User: The target is a hydrolase from Bacillota: MLKLFDYINIPRLTNDFKTDIKKMYVQNNKQNVFEHVENVAAMNVEIANMFGLDINLCEVSAYCHDIAAIIRPIDMLNYVKDQNLYLDASEEQHPFLLHQRFSAMITKEIFKINDEKILSAIMHHTTLKANPSRYDMALFVADKLAWDQGGTPPFYQIVKNSLNESLDLASLAYIDFIFTNNMILSPHKWLSDAYQWLKEYVLHNKS

The starting nanobody, numbered sequentially, is: EVQLVESGGGLVQAGGSLRLSCVASGILISLTVMAWYRQPPGNERDWVATITFRGTQYADSVKGRFTVSRDNAKNTLYLQMNSLEPEDTATYYCWDFLYEIWGQGTLVTVSS

Co-folded model of the target and the binder:
Amino acid sequence: MLKLFDYINIPRLTNDFKTDIKKMYVQNNKQNVFEHVENVAAMNVEIANMFGLDINLCEVSAYCHDIAAIIRPIDMLNYVKDQNLYLDASEEQHPFLLHQRFSAMITKEIFKINDEKILSAIMHHTTLKANPSRYDMALFVADKLAWDQGGTPPFYQIVKNSLNESLDLASLAYIDFIFTNNMILSPHKWLSDAYQWLKEYVLHNKS
Amino acid sequence: EVQLVESGGGLVQAGGSLRLSCVASGILISLTVMAWYRQPPGNERDWVATITFRGTQYADSVKGRFTVSRDNAKNTLYLQMNSLEPEDTATYYCWDFLYEIWGQGTLVTVSS
């Protein structure tokens, strides 16, 4: 897949994942994305400690989650169309949303990471999904809370407070904020599915 | 590829007005929620105003004095700031919800 994009530099891989993943971002002029990724990794490790999750799985999924930033969004859209793959209406309007799907593909194909918890968390880190795993929710929440600019976005405090109770409540707090405040014109189907599932789950299952 | 560039900051006397601009590239502002934030010297970044698909929202400290708007044809977000007070002194940033991208900021200084 990546070889179809002639502007992408794929580094020679070693036995050191952290060195290799950093090179992949930096050699493709995505140093600023790597800095964001480091913040998300630190937050996802903190969340892993809070909820007894596998720290290595959370750290690896965070480092990989935005690797498709090296691909121009229009090229991702054209690849999906050329391969006759599923395309959500929101992804057609905002090709950037495809980065979660392409990051999962790069993680599997280039870095040879086949752990389904890692791949699912990356695949759904922007939109989440219905019936999410704890690893899906951890990365989803970590990405929203890894704020390094000073100040806070409007959802930050409600998500952070909800996280003290559970991953499900933190995930729902963010998505509920999005829908009740009309933050997205045409939500991705997976985000809508996650919202409905989390509302039902939380209503019937106190966590 | 997605960039936000603020401009229009400067020095103004209390009671004065300024209009800030935020030019977007690599994204259509008509398809995303956008906001203005400000960072007073030595303080945290504070929310100022948001423009959503259904309307505008303002922090209590700026209601009635500030107006957020956008020009989709120019792909530009605006902040009209009237009746400026020394407490409005800050670096002003525009923010895009969908990509979570910040601009580099424009400094507004309101002298007494």
């Amino acid at each position: 897949m990546l070889k179809l994009f002639d502007y992408i530099n794929i580094p020679r891989l070693t036995n050191d994942f952290k060195t290799d993943i950093k090179k992949m971002y930096v050699q493709n002029n995505k140093q600023n994305v790597f800095e964001h990724v480091e913040n998300v990794a630190a937050m996802n490790v903190e969340i892993a400690n809070m909820f007894g999750l596998d720290i290595n799985l959370c750290e690896v999924s965070a480092y990989c989650h935005d690797i498709a930033a090296i691909i121009r969004p229009i090229d991702m859209l054209n690849y999906v169309k050329d391969q006759n793959l599923y395309l959500d209406a929101s992804e057609e309007q905002h090709p950037f949303l495809l980065h979660q799907r392409f990051s999962a593909m790069i993680t599997k194909e280039i870095f040879k990471i086949n752990d389904e918890k890692i791949l699912s968390a990356i695949m759904h880190h922007t939109t989440l999904k219905a019936n999410p795993s704890r690893y899906d929710m951890a990365l989803f929440v970590a990405d929203k809370l890894a704020w390094d600019q000073g100040g806070t976005p409007p959802f930050y405090q409600i998500v952070k407070n909800s996280l003290n109770e559970s991953l499900d409540l933190a995930s729902l707090a963010y998505i509920d904020f999005i829908f009740t405040n009309n933050m997205i014109l045409s939500p991705h189907k997976w985000l809508s599915d996650a919202y409905q599932w989390l509302k039902e789950y939380v209503l019937h299952n106190k966590s | 590829e997605v960039q936000l560039v603020e401009s229009g900051g400067g020095l103004v006397q209390a009671g004065g007005s300024l209009r800030l601009s935020c030019v977007a590239s690599g994204i259509l502002i008509s398809l995303t929620v956008m906001a203005w934030y400000r960072q007073p010297p030595g303080n945290e970044r504070d929310w100022v105003a948001t423009i959503t698909f259904r309307g505008t929202q303002y922090a209590d400290s700026v209601k009635g004095r500030f107006t957020v708007s956008r020009d989709n044809a120019k792909n530009t977000l605006y902040l009209q700031m009237n009746s400026l007070e020394p407490e409005d002194t800050a670096t002003y940033y525009c923010w895009d919800f969908l990509y979570e991208i910040w601009g580099q900021g424009t400094l507004v200084t309101v002298s007494s």

Model: All structures and outcomes here come from a prediction model, and real binding may differ.

User: What do F53D and F97Y do together?

Model: F53 in CDR2 rests against target I184 and L185, and F97 in CDR3 against target I178, M183 and I184. The pair is predicted to be harmful. The model cannot place the variant reliably, perhaps because a charge and a hydroxyl suit this greasy patch poorly.

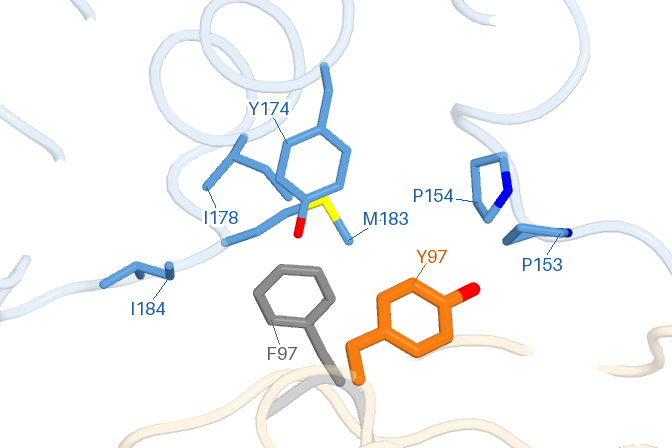
F97Y near target I178, M183 and I184, with the old side chain gray, the new one orange and target residues blue. The close-ups each come from a single predicted structure, whose polar contacts are dashed; the description keeps to bonds found in a majority of the models.

User: What about R54Y with L98F?

Model: R54 touches target N182, and L98 in CDR3 touches target H94. By the model, this variant is less likely to bind. Its placement is uncertain, and either ring could be too bulky.

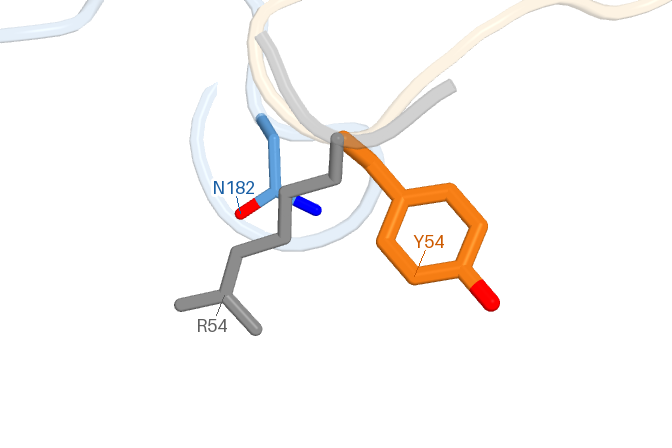
R54Y beside target N182, with the variant laid onto the baseline's pose.

User: And L31F with F97Y?

Model: L31 in CDR1 lies against target H94, and F97 against the hydrophobic patch. The prediction is harmful, with no dependable binding arrangement. Both variants containing F97Y fare badly, which casts suspicion on the hydroxyl without isolating it.

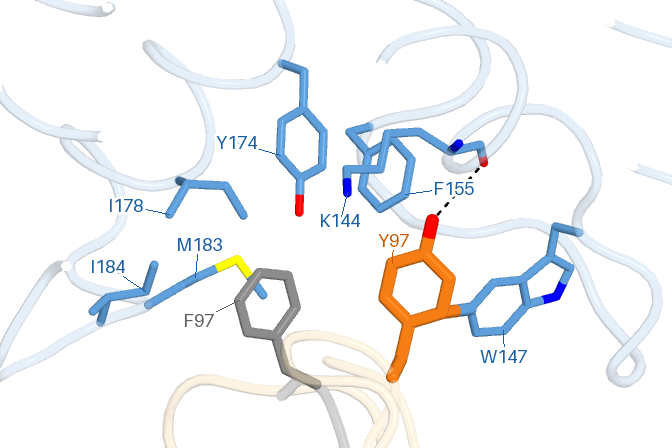
F97Y among target W147, F155, Y174, I178, M183 and I184.

User: How do F53M and L98M fare?

Model: F53 covers target I184 and L185, while L98 meets target H94. The two methionines make binding less likely, by the model, and leave the pose unsettled. Greasiness alone may not suffice, since a flexible chain fills space differently from a ring or branch.

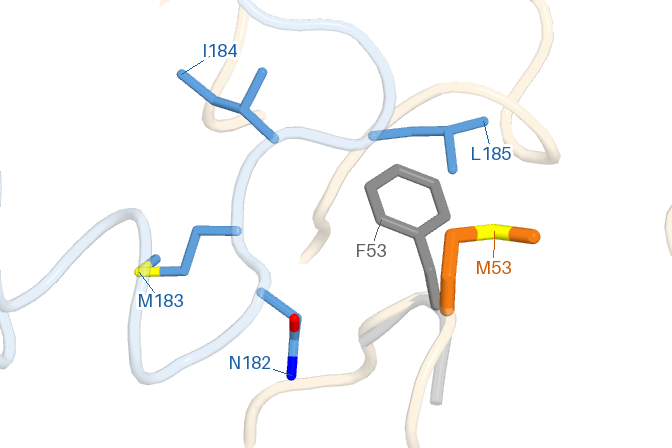
F53M near target N182, M183, I184 and L185.

User: What happens with L31R and Y99H?

Model: L31 contacts target H94, and Y99 in CDR3 contacts target F96. The pair is predicted to be harmless but no help, so the baseline stays. Both contacts survive, and R31 adds a backbone hydrogen bond with H94. Binder E100 comes near target D143, and their like charges may offset any gain.

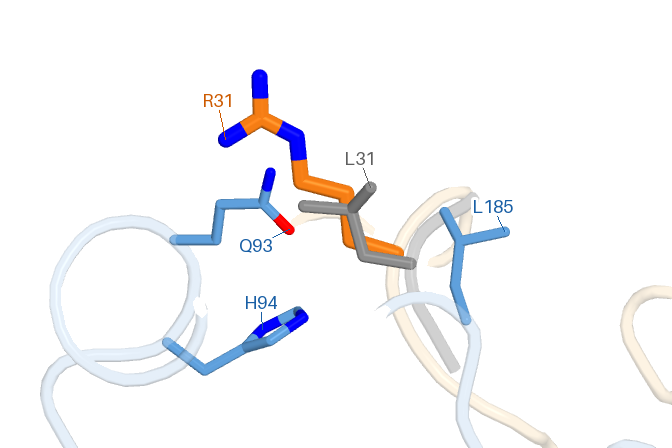
L31R near target Q93, H94 and L185.

User: And R54S with Y99H?

Model: R54 lies against target N182, and Y99 against target F96. This variant is more likely to bind, by the model, and becomes the baseline. S54 and H99 keep those partners, while binder F97 loses target I184. A small polar residue may fit beside N182 more easily than arginine, though the contacts show no clear cause.

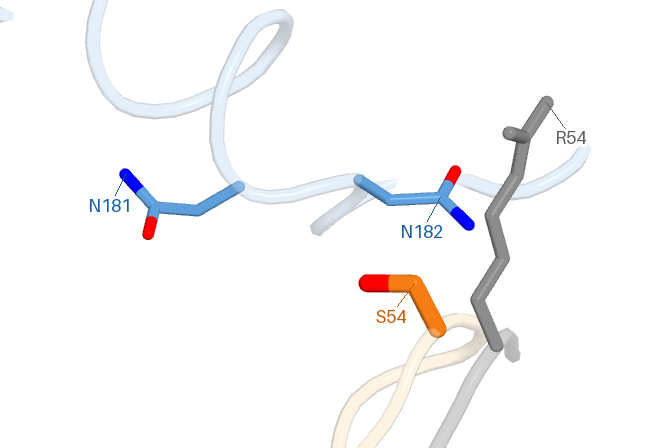
R54S beside target N181 and N182.

User: What about L31Q with Q57L?

Model: L31 touches target H94, and Q57 in CDR2 hydrogen-bonds to target N181. The pair is predicted to be very helpful and is carried forward. Q31 stays against H94, L57 only grazes target F177 and N181, and binder T52 gains a hydrogen bond to the backbone of N181. CDR2 may sit better this way, but neither substitution can take sole credit.

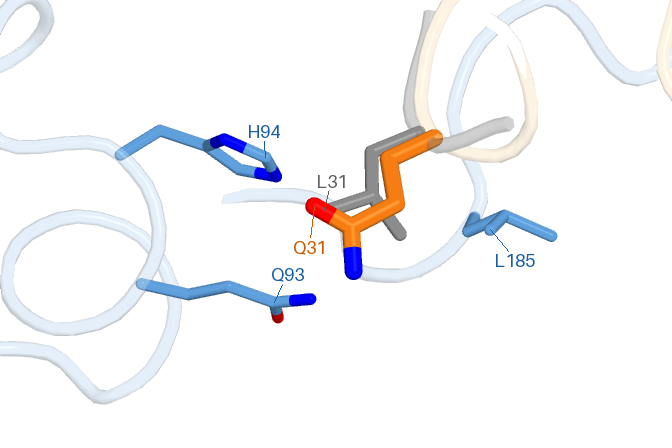
L31Q near target Q93, H94 and L185.

User: How about F53D with S54F?

Model: F53 now covers target M183, I184 and L185 and shares a backbone hydrogen bond with target N182, to which S54 also hydrogen-bonds. The model rates the variant far less likely to bind and finds no reliable placement. The pair probably mismatches both sites, putting charge on a greasy surface and a ring where a hydroxyl bonded.

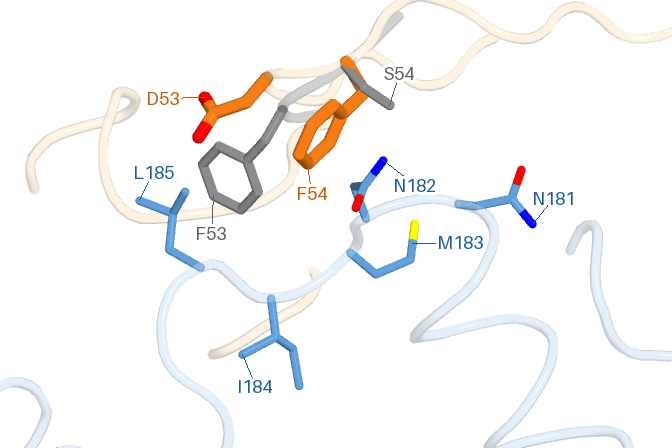
F53D and S54F along target N181 to L185, with the variant laid onto the baseline's pose.

User: What do L28T and V33A do?

Model: In CDR1, L28 has no lasting target contact, and V33 touches target M183. Together they are predicted to be very harmful. Yet A33 keeps M183 and adds a backbone hydrogen bond with it, binder S54 bonds to the backbone of target N181, and T28 stays clear of the target. These contacts do not explain the loss.

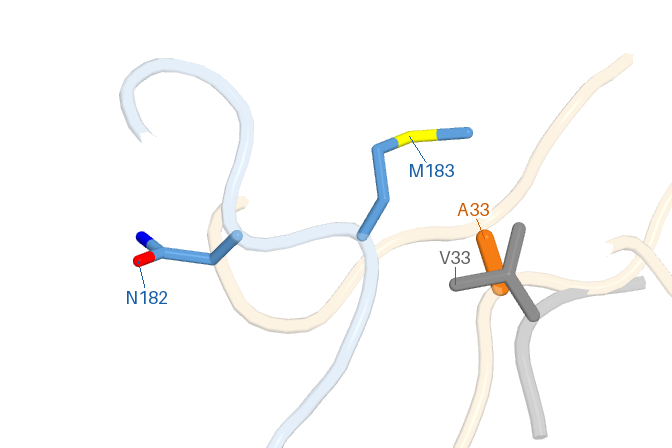
V33A beside target N182 and M183.

User: And G55K alone?

Model: G55 in CDR2 makes no consistent contact with the target. Lysine is predicted to be helpful and joins the baseline. It lies along target N181, hydrogen-bonding to that residue and to the backbone of target T180. Its length and amino group likely reach polar partners that glycine cannot.

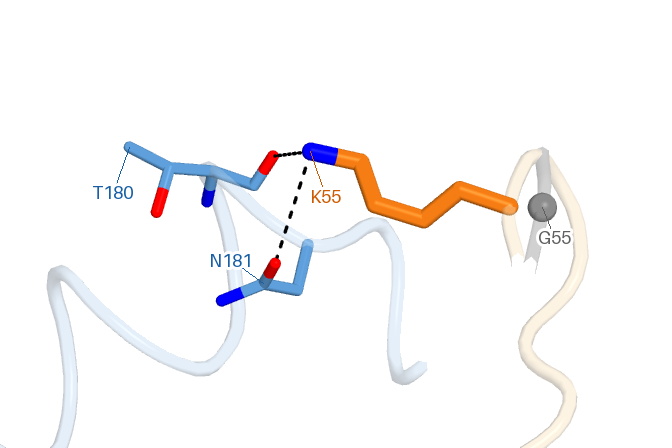
G55K beside target T180 and N181.

User: What does L98I do?

Model: L98 rests on target H94. The substitution is predicted to be harmless, without enough benefit to keep. I98 holds that contact, binder Q31 gains a backbone hydrogen bond with H94, and binder E100 touches target F96. A branched side chain of the same size seems to serve equally well.

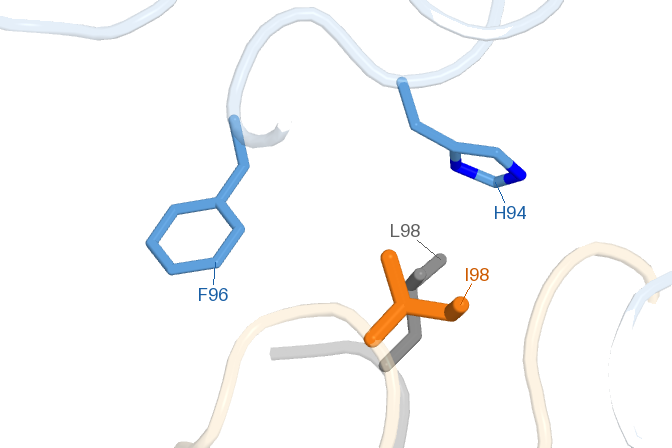
L98I near target H94 and F96.

User: What about T32V with V33A?

Model: T32 has no stable target contact, and V33 meets target M183. Binding becomes more likely, by the model, and both substitutions enter the baseline. V32 brushes target H94 and A33 keeps M183, while binder T50 gains M183 and binder T52 and L57 settle against target N181. CDR2 may be nestling closer. V33A also appears in a very harmful pair, so its partner or the surrounding sequence evidently matters.

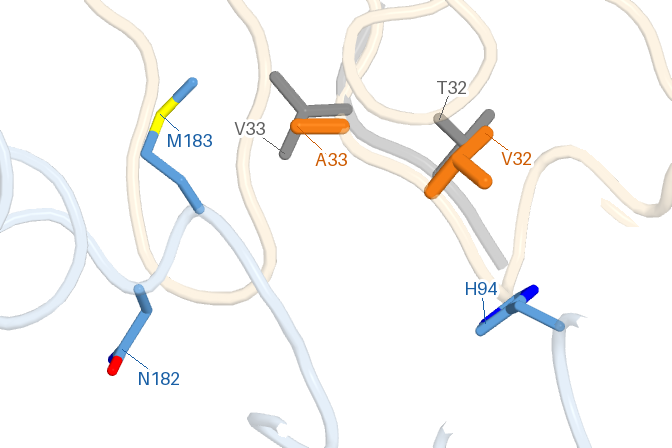
T32V and V33A near target H94, N182 and M183.

User: And S54N with L57I?

Model: S54 hydrogen-bonds to target N182, and L57 lies against target N181. The pair is predicted to be harmful. N54 keeps the bond, but I57 shifts to target F177, and binder F53 loses its backbone bond with N182. A slightly displaced CDR2 may cost more than binder W102 gains by touching target Q149.

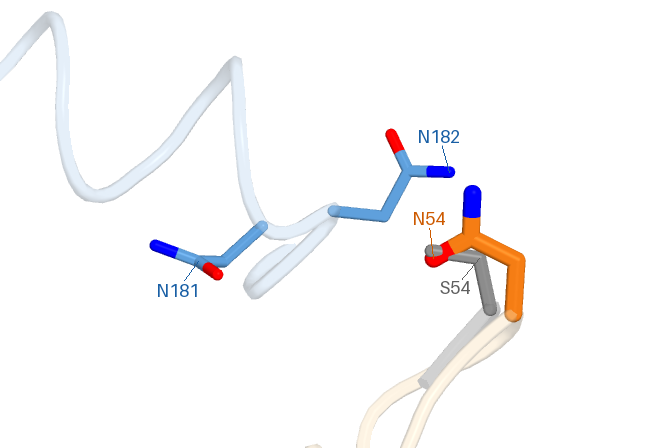
S54N beside target N181 and N182.

User: How do L57Y and H99D fare?

Model: L57 contacts target N181, and H99 contacts target F96. This variant is much less likely to bind, by the model. Y57 hydrogen-bonds to N181, D99 leaves F96 to bond with target H94, and CDR1 gains backbone bonds with target M183 and L185. However, binder Y37, E44 and T52 lose their packing against target P153, G150 and N181, respectively. The nanobody may tilt, trading broad contact for hydrogen bonds.

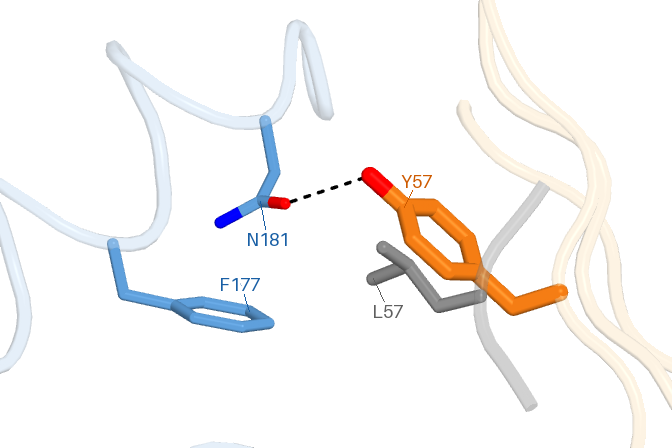
L57Y near target F177 and N181.

User: What about S54T with F97I?

Model: S54 bonds to target N182, and F97 presses against target I178 and M183. The prediction is very harmful, with no trustworthy pose. Isoleucine may underfill the ring's space, or threonine's extra methyl may crowd the loop.

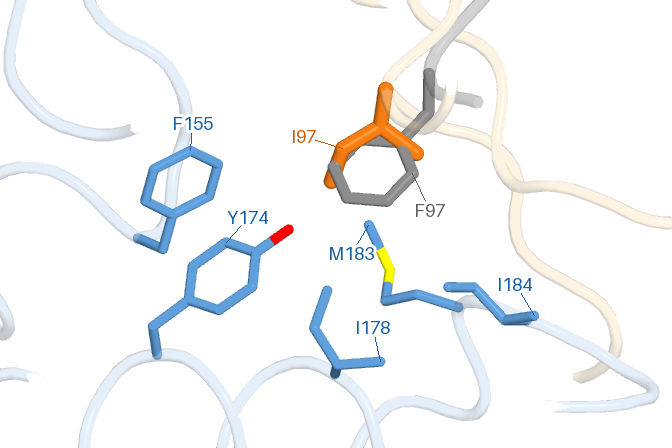
F97I among target F155, Y174, I178, M183 and I184.

User: And F53R with L98Y?

Model: F53 spans target N182 to L185, and L98 touches target H94. By the model, binding is far less likely, and the nanobody's position becomes uncertain. Arginine may suit the greasy surface poorly, and tyrosine may be too large beside H94.

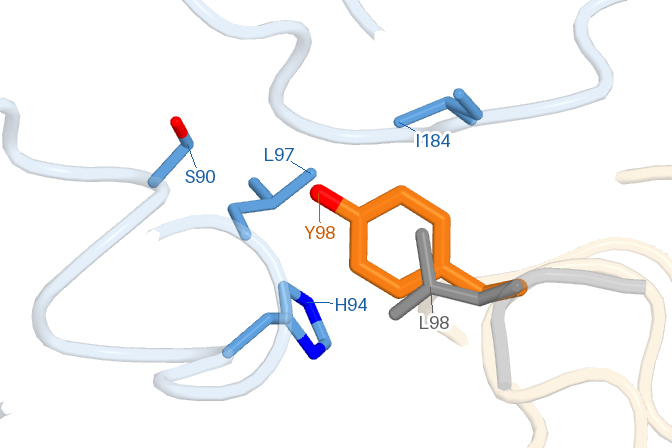
L98Y near target S90, H94, L97 and I184.

User: What do S54T and F97G do?

Model: S54 hydrogen-bonds to target N182, while F97 contacts target I178 and M183. The pair is predicted to be very harmful, and no clear arrangement emerges. Glycine probably leaves a hydrophobic gap, though S54T is shared with another very harmful pair and could contribute.

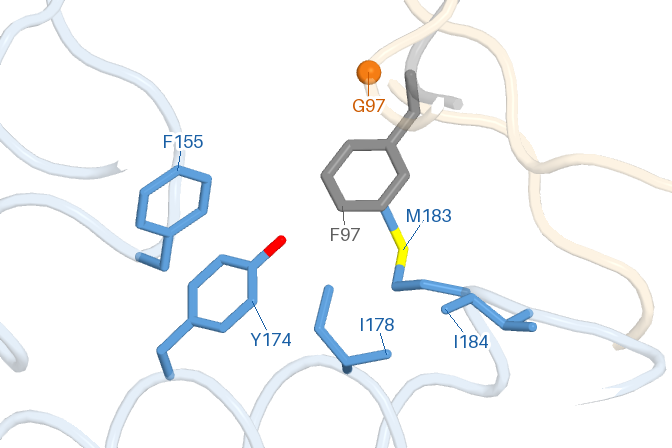
F97G among target F155, Y174, I178, M183 and I184.

User: Which design is best overall?

Model: The baseline carrying L31Q, T32V, V33A, R54S, G55K, Q57L and Y99H is far more likely to bind than the start, by the model, and its predicted interface is confident: EVQLVESGGGLVQAGGSLRLSCVASGILISQVAMAWYRQPPGNERDWVATITFSKTLYADSVKGRFTVSRDNAKNTLYLQMNSLEPEDTATYYCWDFLHEIWGQGTLVTVSS

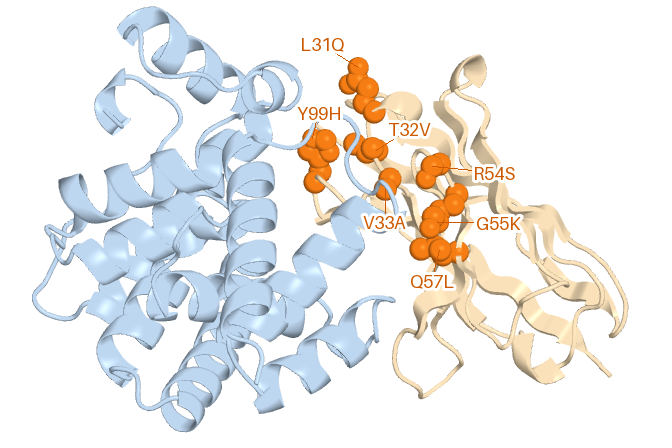
The final complex, with the target pale blue, the binder pale orange and side chains that differ from the start as orange spheres.

User: What does this target want from a binder?

Model: The predictions favor hydrophobic cover for target I178 and M183 to L185, supplied by binder F53 and F97 with A33 and T50 alongside. Next to that, they favor hydrogen bonds to target T180, N181 and N182 from binder T52, a small S54, a long K55 and the backbone of F53, with L57 resting against N181. Only G55K shows its benefit in isolation.

Target H94 accepts leucine or isoleucine at binder position 98, and target F96 a tyrosine or histidine ring at 99. Binder Y37, W95 and W102 meet target W147, while binder E44, Y37 and W47 cover target G150, P153 and P154.

The predictions argue against replacing either phenylalanine, enlarging S54, putting an aromatic ring at 98, or trading framework contact for extra hydrogen bonds, though all these warnings rest on paired substitutions.